A helical minibinder against a PTS EIIB type-4 domain

The starting design was a helical minibinder of 69 residues that rested its third and fourth helices against a PTS EIIB type-4 domain-containing protein from unclassified Elusimicrobiota. All structures and binding effects described here were predicted, and none was measured.

Target sequence, possibly one domain of the protein: MPIILARIDDRLVHGQVVEGWLRVINAGFIVVVNDAVAGDEMQSALYSISIPPGIKIECLTVRDAVKKFTCGYFEKEKVLVLFSNPSDVLELIKGGARLDSVNVGGLHFSEGKQQIGKGLSVDEQDVTALQEIAKAGVELEGRVLPMDERLNVIELIAKHYKKEN

Starting binder sequence: RRPRFEELAPGLTPEEREYLRRRWAQGRVRALVDILLEARYLGRPAGDDPELAALLRFVMRYIAWARRQ

Here is the predicted structure of the unmutated complex.
Amino acid sequence: MPIILARIDDRLVHGQVVEGWLRVINAGFIVVVNDAVAGDEMQSALYSISIPPGIKIECLTVRDAVKKFTCGYFEKEKVLVLFSNPSDVLELIKGGARLDSVNVGGLHFSEGKQQIGKGLSVDEQDVTALQEIAKAGVELEGRVLPMDERLNVIELIAKHYKKEN
Amino acid sequence: RRPRFEELAPGLTPEEREYLRRRWAQGRVRALVDILLEARYLGRPAGDDPELAALLRFVMRYIAWARRQ
Repeated sequence: MPIILARIDDRLVHGQVVEGWLRVINAGFIVVVNDAVAGDEMQSALYSISIPPGIKIECLTVRDAVKKFTCGYFEKEKVLVLFSNPSDVLELIKGGARLDSVNVGGLHFSEGKQQIGKGLSVDEQDVTALQEIAKAGVELEGRVLPMDERLNVIELIAKHYKKEN
Repeated sequence: RRPRFEELAPGLTPEEREYLRRRWAQGRVRALVDILLEARYLGRPAGDDPELAALLRFVMRYIAWARRQ
């Protein structure tokens, strides 16, 4: 499997955080999976400056990411894949990509979300997607940086999230 | 290797040149890009902030320069 780390971070490429992860994982390729970013040439150009030299980067729609990860396009690569939300991760898994674990790195508070942990705020759509990811046998661990304590995201949801009518 | 400030400065006002020259001398391009990325994450359009607009033009010229190398 070419994916050596899958990370949810609603900032996607946040230079110093991504660089910290790149120091501890052996990735040569960053794939950003986000429909809005895939259609935004300016955003992808800014990302290309923000990452360390020698690392390849590609921004893809969710549909194109499903296709490329399942057809062998990345088969010889070691990929850090970035998502801005849990629903896109679930779609990639349903499309046939295999993941053992997903790092939930940052979901910032906004109107309609409930905080379940430091830097982790979720709404019902997020909770539904995260629960489905876990049902598929994928670990969901919460860390901003590689050296942080690994938090159990499903336990945080169970403890802190209040479902609305 | 790094471009000269004057290659990145066309179309800037004197005030914008002074601001960006100081930041160019003190910082890495990555730090300037991080300012732009944070603004876009927060939904702040560059058109509403003259400093962000100038920074964007400056960084895009840097990108164009880098692609020619």

The centre of the interface was hydrophobic. Binder Val33, Leu36 and Leu37, on helix 3, gathered around target Leu46, while Leu56, Tyr62 and Ile63, on helix 4, together covered target Met42, Ala45 and Ile49. Polar contacts from helix 3 bordered this patch. Binder Arg30, Glu38 and Arg40 formed salt bridges with target Glu19, Arg11 and Asp40, respectively. Binder Asp34 hydrogen-bonded to target Ser50, and binder Tyr41 to target Asp10 and His108.

Each variant was made from and compared with the baseline, the best design up to that point. Below, residues belong to the binder unless marked as the target's.

Leu36Asn + Leu37Ile + Glu38Asp was predicted to impair binding severely. The two leucines had covered target Leu46, and Glu38 had paired with target Arg11. The variant could not be placed reliably, so its contacts were unknown. A polar amide in the hydrophobic patch, a reshaped side chain beside it and a shorter acid could each have contributed.

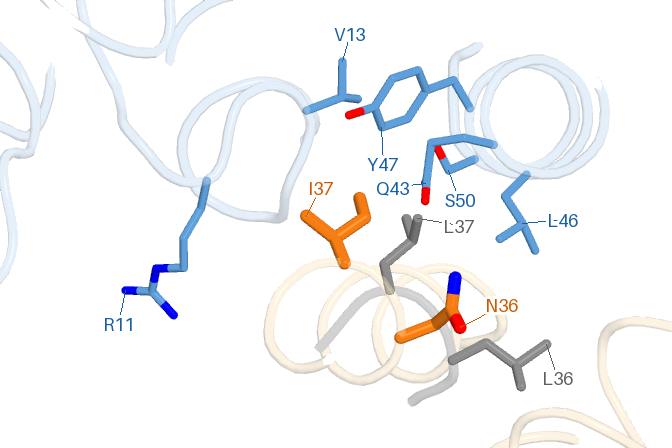
Leu37Ile and Leu36Asn near target Leu46 and Tyr47, with old side chains in gray, new ones in orange and target residues in blue. In every panel, a dashed line is a polar contact in that particular model; the description keeps to bonds found in a majority of the models.

With Asp34Phe + Leu37Ile + Tyr41Ala, predicted binding was weaker. Phe34 exchanged a hydrogen bond for packing against target His14, Gly15, Val18 and Ser50, and Ile37 kept the leucine's partners. Ala41, however, no longer reached target Asp10, Arg11 or His108. The lost ring and hydrogen bonds may have outweighed the new packing.

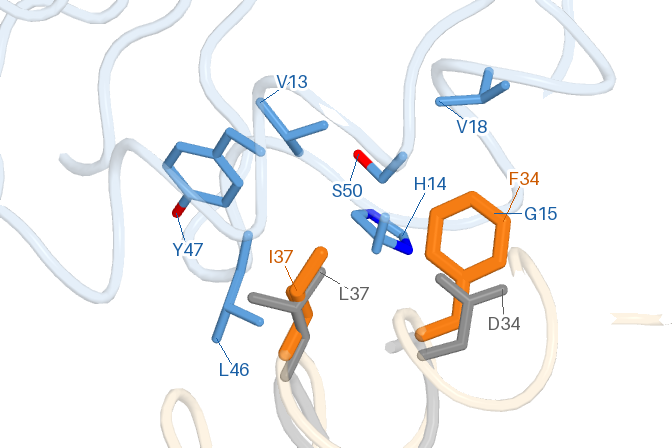
Leu37Ile and Asp34Phe with target His14, Val18, Leu46, Tyr47 and Ser50.

Val29Glu + Leu37Ile + Met60Tyr made predicted binding much weaker and gave no dependable model of the complex. Val29 had only grazed target Ile49, and Met60 had lacked a regular partner. A charge beside a hydrophobic residue, extra bulk on helix 4 and altered branching over target Leu46 and Tyr47 were all possible causes.

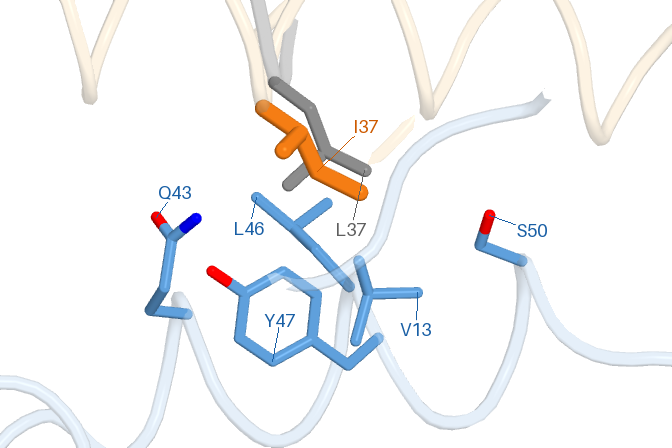
Leu37Ile with target Gln43, Leu46 and Tyr47.

Arg30Val + Asp34Gly + Arg40Ser was also predicted to impair binding greatly. The salt bridges to target Glu19 and Asp40 disappeared, as did the hydrogen bonds to target Ser50. Ser40 still bonded to target Gln43, and Met60 now met target Met42, but these apparently did not compensate. Glycine may also have loosened helix 3.

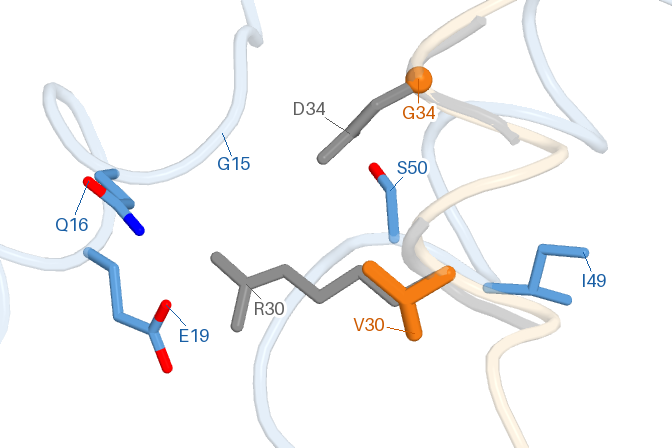
Arg30Val and Asp34Gly with target Glu19, Ile49 and Ser50.

For Val33Ile + Asp34Ser + Glu38Arg, predicted binding was far weaker, and the binder's position was uncertain. Val33 had fitted among target Leu46, Ile49 and Ser50, where a larger residue might crowd, and Asp34 had bonded to that serine. Arginine at position 38 also replaced the acidic partner of target Arg11 with a potentially repulsive charge.

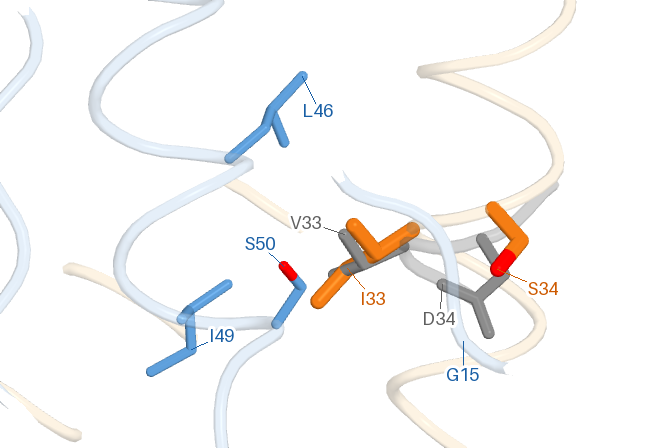
Val33Ile and Asp34Ser with target Leu46, Ile49 and Ser50.

Asp34Asn + Leu37Glu + Arg67Ala sharply weakened predicted binding, and no trustworthy arrangement emerged. Leu37 had lain against target Leu46 and Tyr47, where burying a carboxylate would probably be costly. That effect could not be separated from changing the partner of target Ser50 or removing Arg67, which had brushed target Ala45.

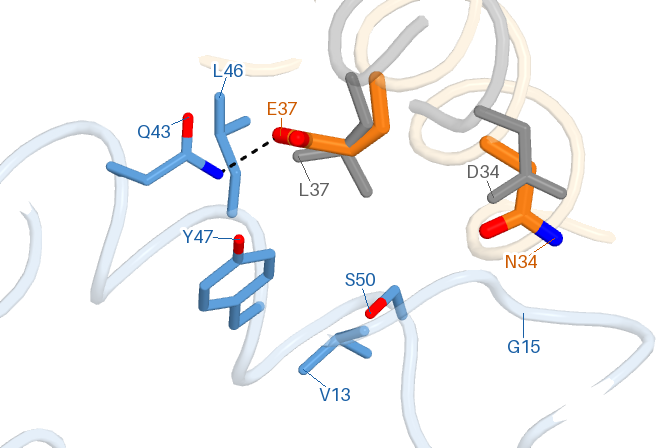
Leu37Glu and Asp34Asn with target Leu46, Tyr47 and Ser50.

Val33Ala + Leu36Val + Glu38Pro + Tyr62Phe was predicted to impair binding heavily and left the docking unresolved. It shortened two side chains that had touched target Leu46 and removed the hydroxyl from the ring on target Ile49. Proline was a particular suspect, since it cannot pair with target Arg11 and tends to break a helix.

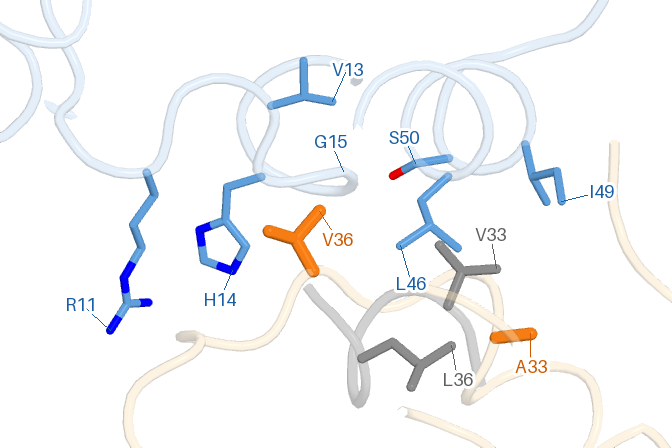
Val33Ala and Leu36Val, overlaid on the baseline's pose, with target Leu46, Ile49 and Ser50.

Arg30Tyr + Tyr41Arg + Ile63Met left predicted binding about the same, and the starting design remained the baseline. Tyr30 replaced the salt bridge to target Glu19 with a hydrogen bond and spread over target Gly15, Val18 and Ser50. Arg41 lost the tyrosine's hydrogen bonds and put a positive charge near target Arg11, while Met63 kept the isoleucine's contacts. Nearby, Asp34 shifted from target Ser50 to target His14 and Gly15, and Leu36 left target Leu46. Gains and losses may have cancelled.

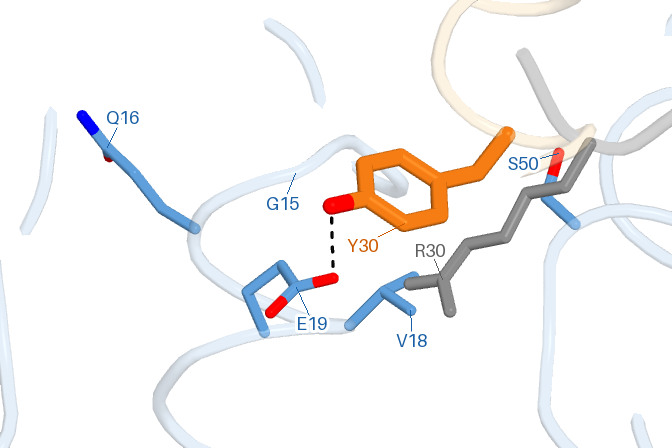
Arg30Tyr with target Gly15, Val18, Glu19 and Ser50.

Arg40Lys + Tyr41Arg + Leu56Gln + Ile63Val was predicted to impair binding. Lys40 preserved the salt bridge to target Asp40 but not the hydrogen bond to target Gln43, and Arg41 again approached the like charge of target Arg11. Gln56 stayed on target Met42, Val63 lost target Ala45, and Asp34 lost its bond to target Ser50. Several modest losses seemed to add up.

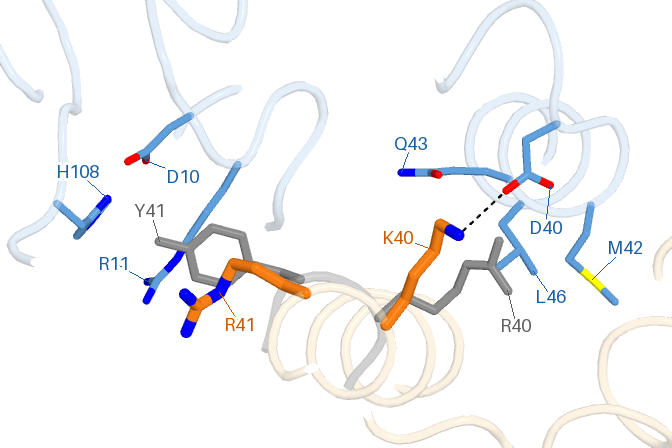
Arg40Lys and Tyr41Arg with target Asp10, Arg11, Asp40 and Gln43.

With Arg30Ser + Asp34Ile + Glu38Arg + Tyr41Arg, predicted binding was much weaker, and no credible placement was found. The original residues had made polar contacts with target Glu19, Ser50, Arg11, Asp10 and His108. Removing them while adding two arginines near target Arg11 probably spoiled the match of charges.

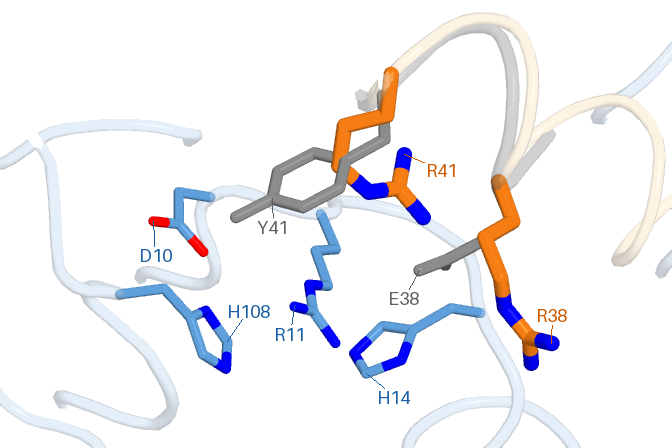
Tyr41Arg and Glu38Arg with target Asp10, Arg11, His14 and His108.

Ala25Glu + Arg30Lys + Val33Ala + Leu56Arg gave weaker predicted binding. Lys30 did not keep the salt bridge to target Glu19, and Ala33 retained only target Ile49 among the valine's partners. Glu25 stayed clear of the target, and Arg56 remained on target Met42. New contacts elsewhere, including a salt bridge from Arg67 to target Glu41, apparently failed to offset the losses on helix 3.

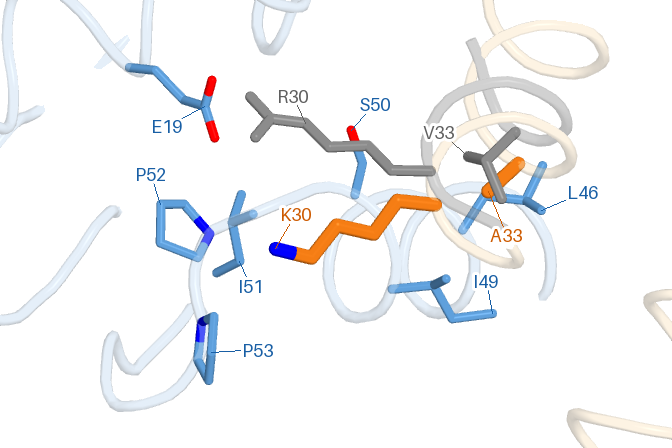
Arg30Lys and Val33Ala with target Glu19, Leu46, Ile49 and Ser50.

Gly11Tyr + Val33Ile + Glu38Arg was predicted to impair binding severely, and the new contacts could not be established. Gly11 had sat in a loop without a steady target partner. The other two replacements had appeared together before with the same result, which cast suspicion on added bulk near target Leu46, charge reversal near target Arg11, or both.

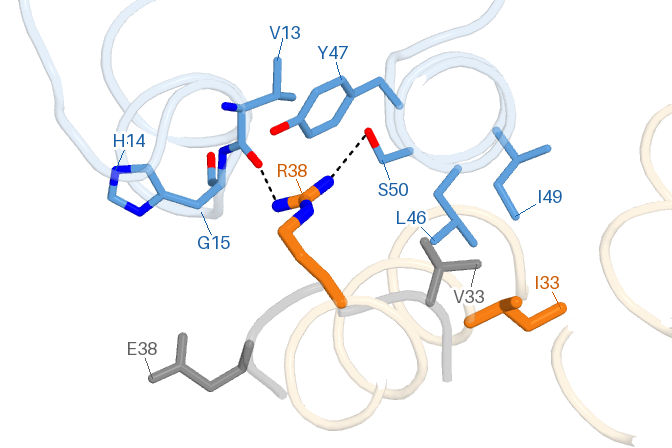
Val33Ile and Glu38Arg with target His14, Leu46, Ile49 and Ser50.

Tyr19Val + Val29Ile + Arg30Lys + Met60Ala was predicted to improve binding and became the baseline. The longer Ile29 turned a glancing touch on target Ile49 into hydrophobic packing, and this time Lys30 held the salt bridge to target Glu19. Positions 19 and 60 had no steady target contact before or after, but Ile63 gained target Met42 and Arg67 paired with target Glu41. Helix 4 may have settled more favorably, although no single replacement could be credited.

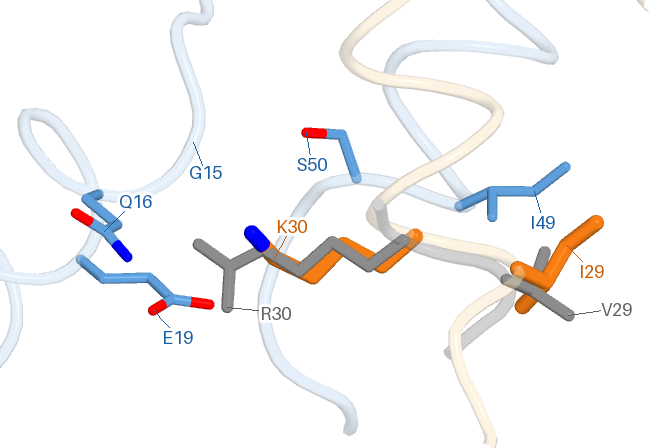
Arg30Lys and Val29Ile with target Glu19, Ile49 and Ser50.

For Val19Tyr + Ala46Pro + Ala60Met, predicted binding was weaker. The restored Met60 leaned on target Met42, while Ile63 lost both that residue and target Ala45. Neither Tyr19 nor the loop residue Pro46 engaged the target. The result suggested that a smaller residue at 19 or 60 had contributed to the preceding gain, though the proline clouded the comparison.

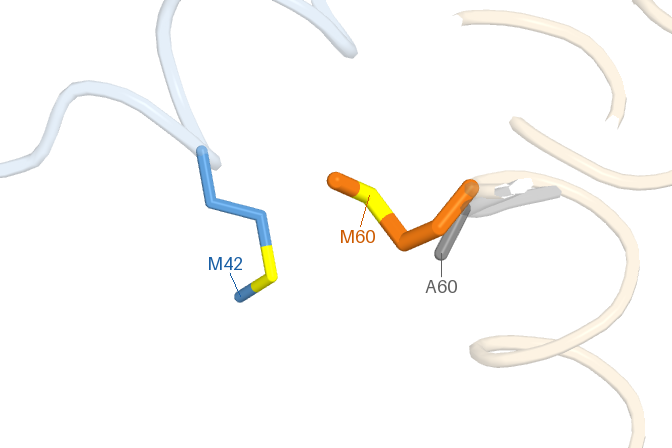
Ala60Met with target Met42.

With Leu32Ile + Tyr41Trp + Leu56Glu, predicted binding was stronger, and all three replacements were carried forward. Where tyrosine had hydrogen-bonded to target His108, Trp41 packed against target His108 and Arg11 and bonded to the backbone of target Asp10. Its broad, uncharged ring plausibly suited these loops. Ile32 stayed off the interface, and Glu56 just reached target Met42. Elsewhere, Arg40 gained target Met42 and Val59 gained target Leu46, while Asp34 and Ile63 lost contacts.

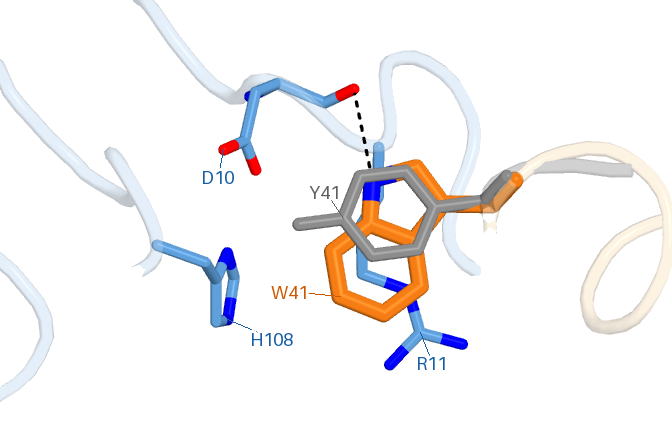
Tyr41Trp with target Asp10, Arg11 and His108.

Glu6Asp + Ile32Asp + Glu38Arg was predicted to impair binding. The salt bridge to target Arg11 gave way to two positive charges close together, supporting the repulsion inferred earlier. Ile29 and Val59 lost their packing, although Asp34 and Ile63 regained contacts. Positions 6 and 32 did not engage the target, but aspartate at 32 could have destabilized helix 3.

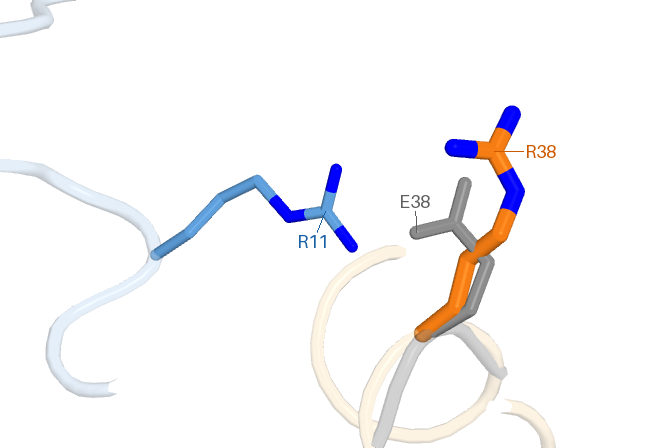
Glu38Arg with target Arg11.

Asp34Gln + Leu37Tyr + Arg40Leu + Tyr62His made predicted binding far weaker, with no reliable bound structure. Leucine could not reproduce the bonds from Arg40 to target Asp40 and Gln43. Tyrosine may have been too large for the site at target Leu46 and Tyr47, and histidine offered a more polar ring to target Ile49.

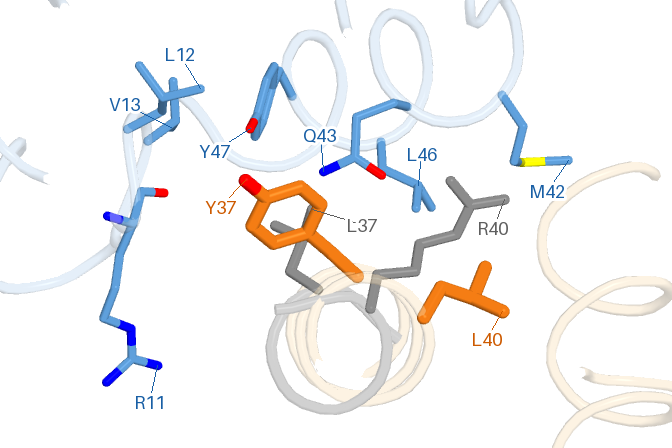
Leu37Tyr and Arg40Leu, overlaid on the baseline's pose, with target Met42, Gln43, Leu46 and Tyr47.

Glu18Arg + Val33Ala + Ile63Val was predicted to improve binding and became the baseline. Ala33 kept the valine's contacts with target Leu46 and Ile49, position 63 remained marginal, and Arg18 had no target partner. Asp34 recovered its bond to target Ser50, and Glu56 and Val59 closed onto target Met42, although Trp41 lost its backbone hydrogen bond. Smaller side chains may have allowed a closer fit. Both Val33Ala and Ile63Val had appeared in poorer variants, so any benefit may have depended on the surrounding residues.

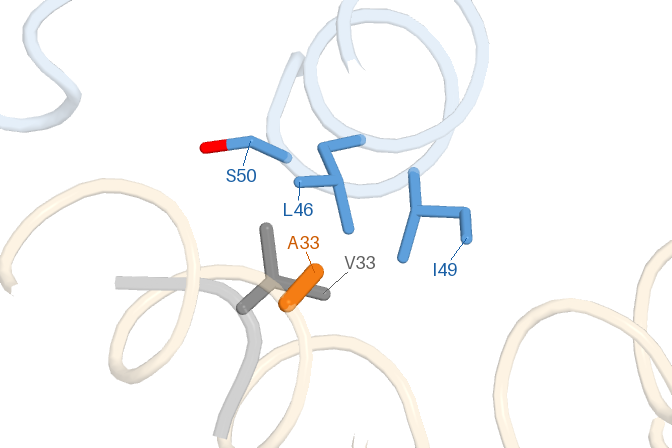
Val33Ala with target Leu46, Ile49 and Ser50.

For Leu37Met + Arg40Lys + Glu56Ile, predicted binding was much weaker, and the complex could not be modelled with confidence. Leu37 had fitted target Leu46 and Tyr47, Arg40 had combined polar bonds with packing, and Glu56 had rested on target Met42. Methionine and lysine may have matched these sites less well, but the old contacts did not explain so large a loss.

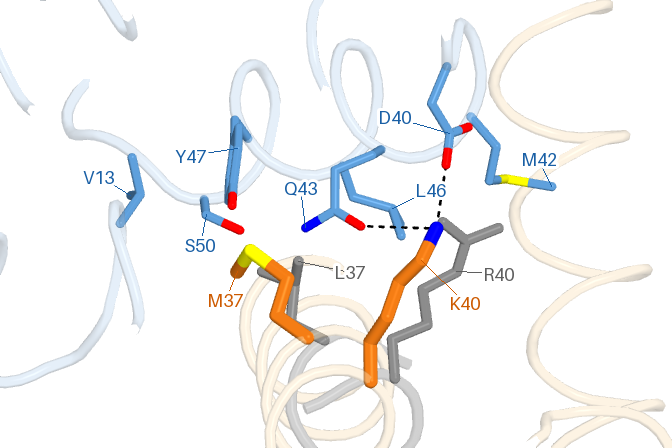
Leu37Met and Arg40Lys with target Asp40, Gln43, Leu46 and Tyr47.

The best design overall carried Glu18Arg + Tyr19Val + Val29Ile + Arg30Lys + Leu32Ile + Val33Ala + Tyr41Trp + Leu56Glu + Met60Ala + Ile63Val. Its predicted binding was far stronger than that of the starting design, and its interface was modelled with confidence.

Final binder sequence: RRPRFEELAPGLTPEERRVLRRRWAQGRIKAIADILLEARWLGRPAGDDPELAALERFVARYVAWARRQ

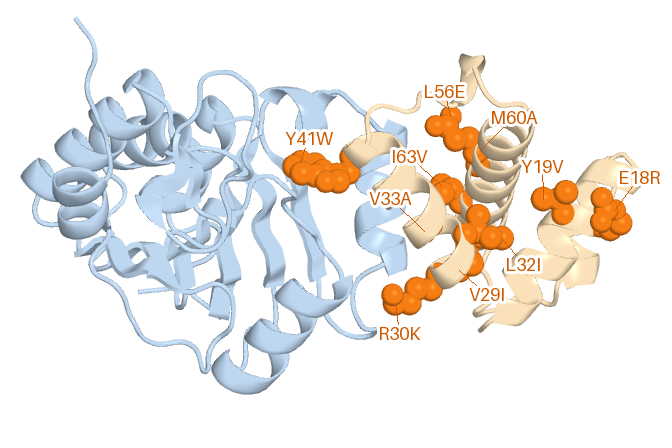
The final complex, with the target in pale blue, the binder in pale orange and side chains that differ from the start as orange spheres.

The predictions favored a helix with a hydrophobic centre and matched polar edges. This meant leucines at 36 and 37 over target Leu46, Asp34 bonded to target Ser50, Glu38 facing target Arg11, and Arg40 reaching both target Asp40 and Gln43. Every variant that altered one of these had weaker predicted binding, although none was changed alone. Around that core, the favored combination placed a large aromatic residue at 41 against target Asp10, Arg11 and His108, with Ile29, a small residue at 33 and Tyr62 on target Ile49. Glu56 and Val59 covered target Met42, and position 60 was small. Position 30 accommodated arginine, lysine or tyrosine, depending on context.

The predictions argued against a positive charge at 38, polar residues at 36 or 37, and glycine or proline within helix 3. They also suggested caution with seemingly conservative replacements, such as isoleucine at 33, isoleucine or methionine at 37, and lysine at 40.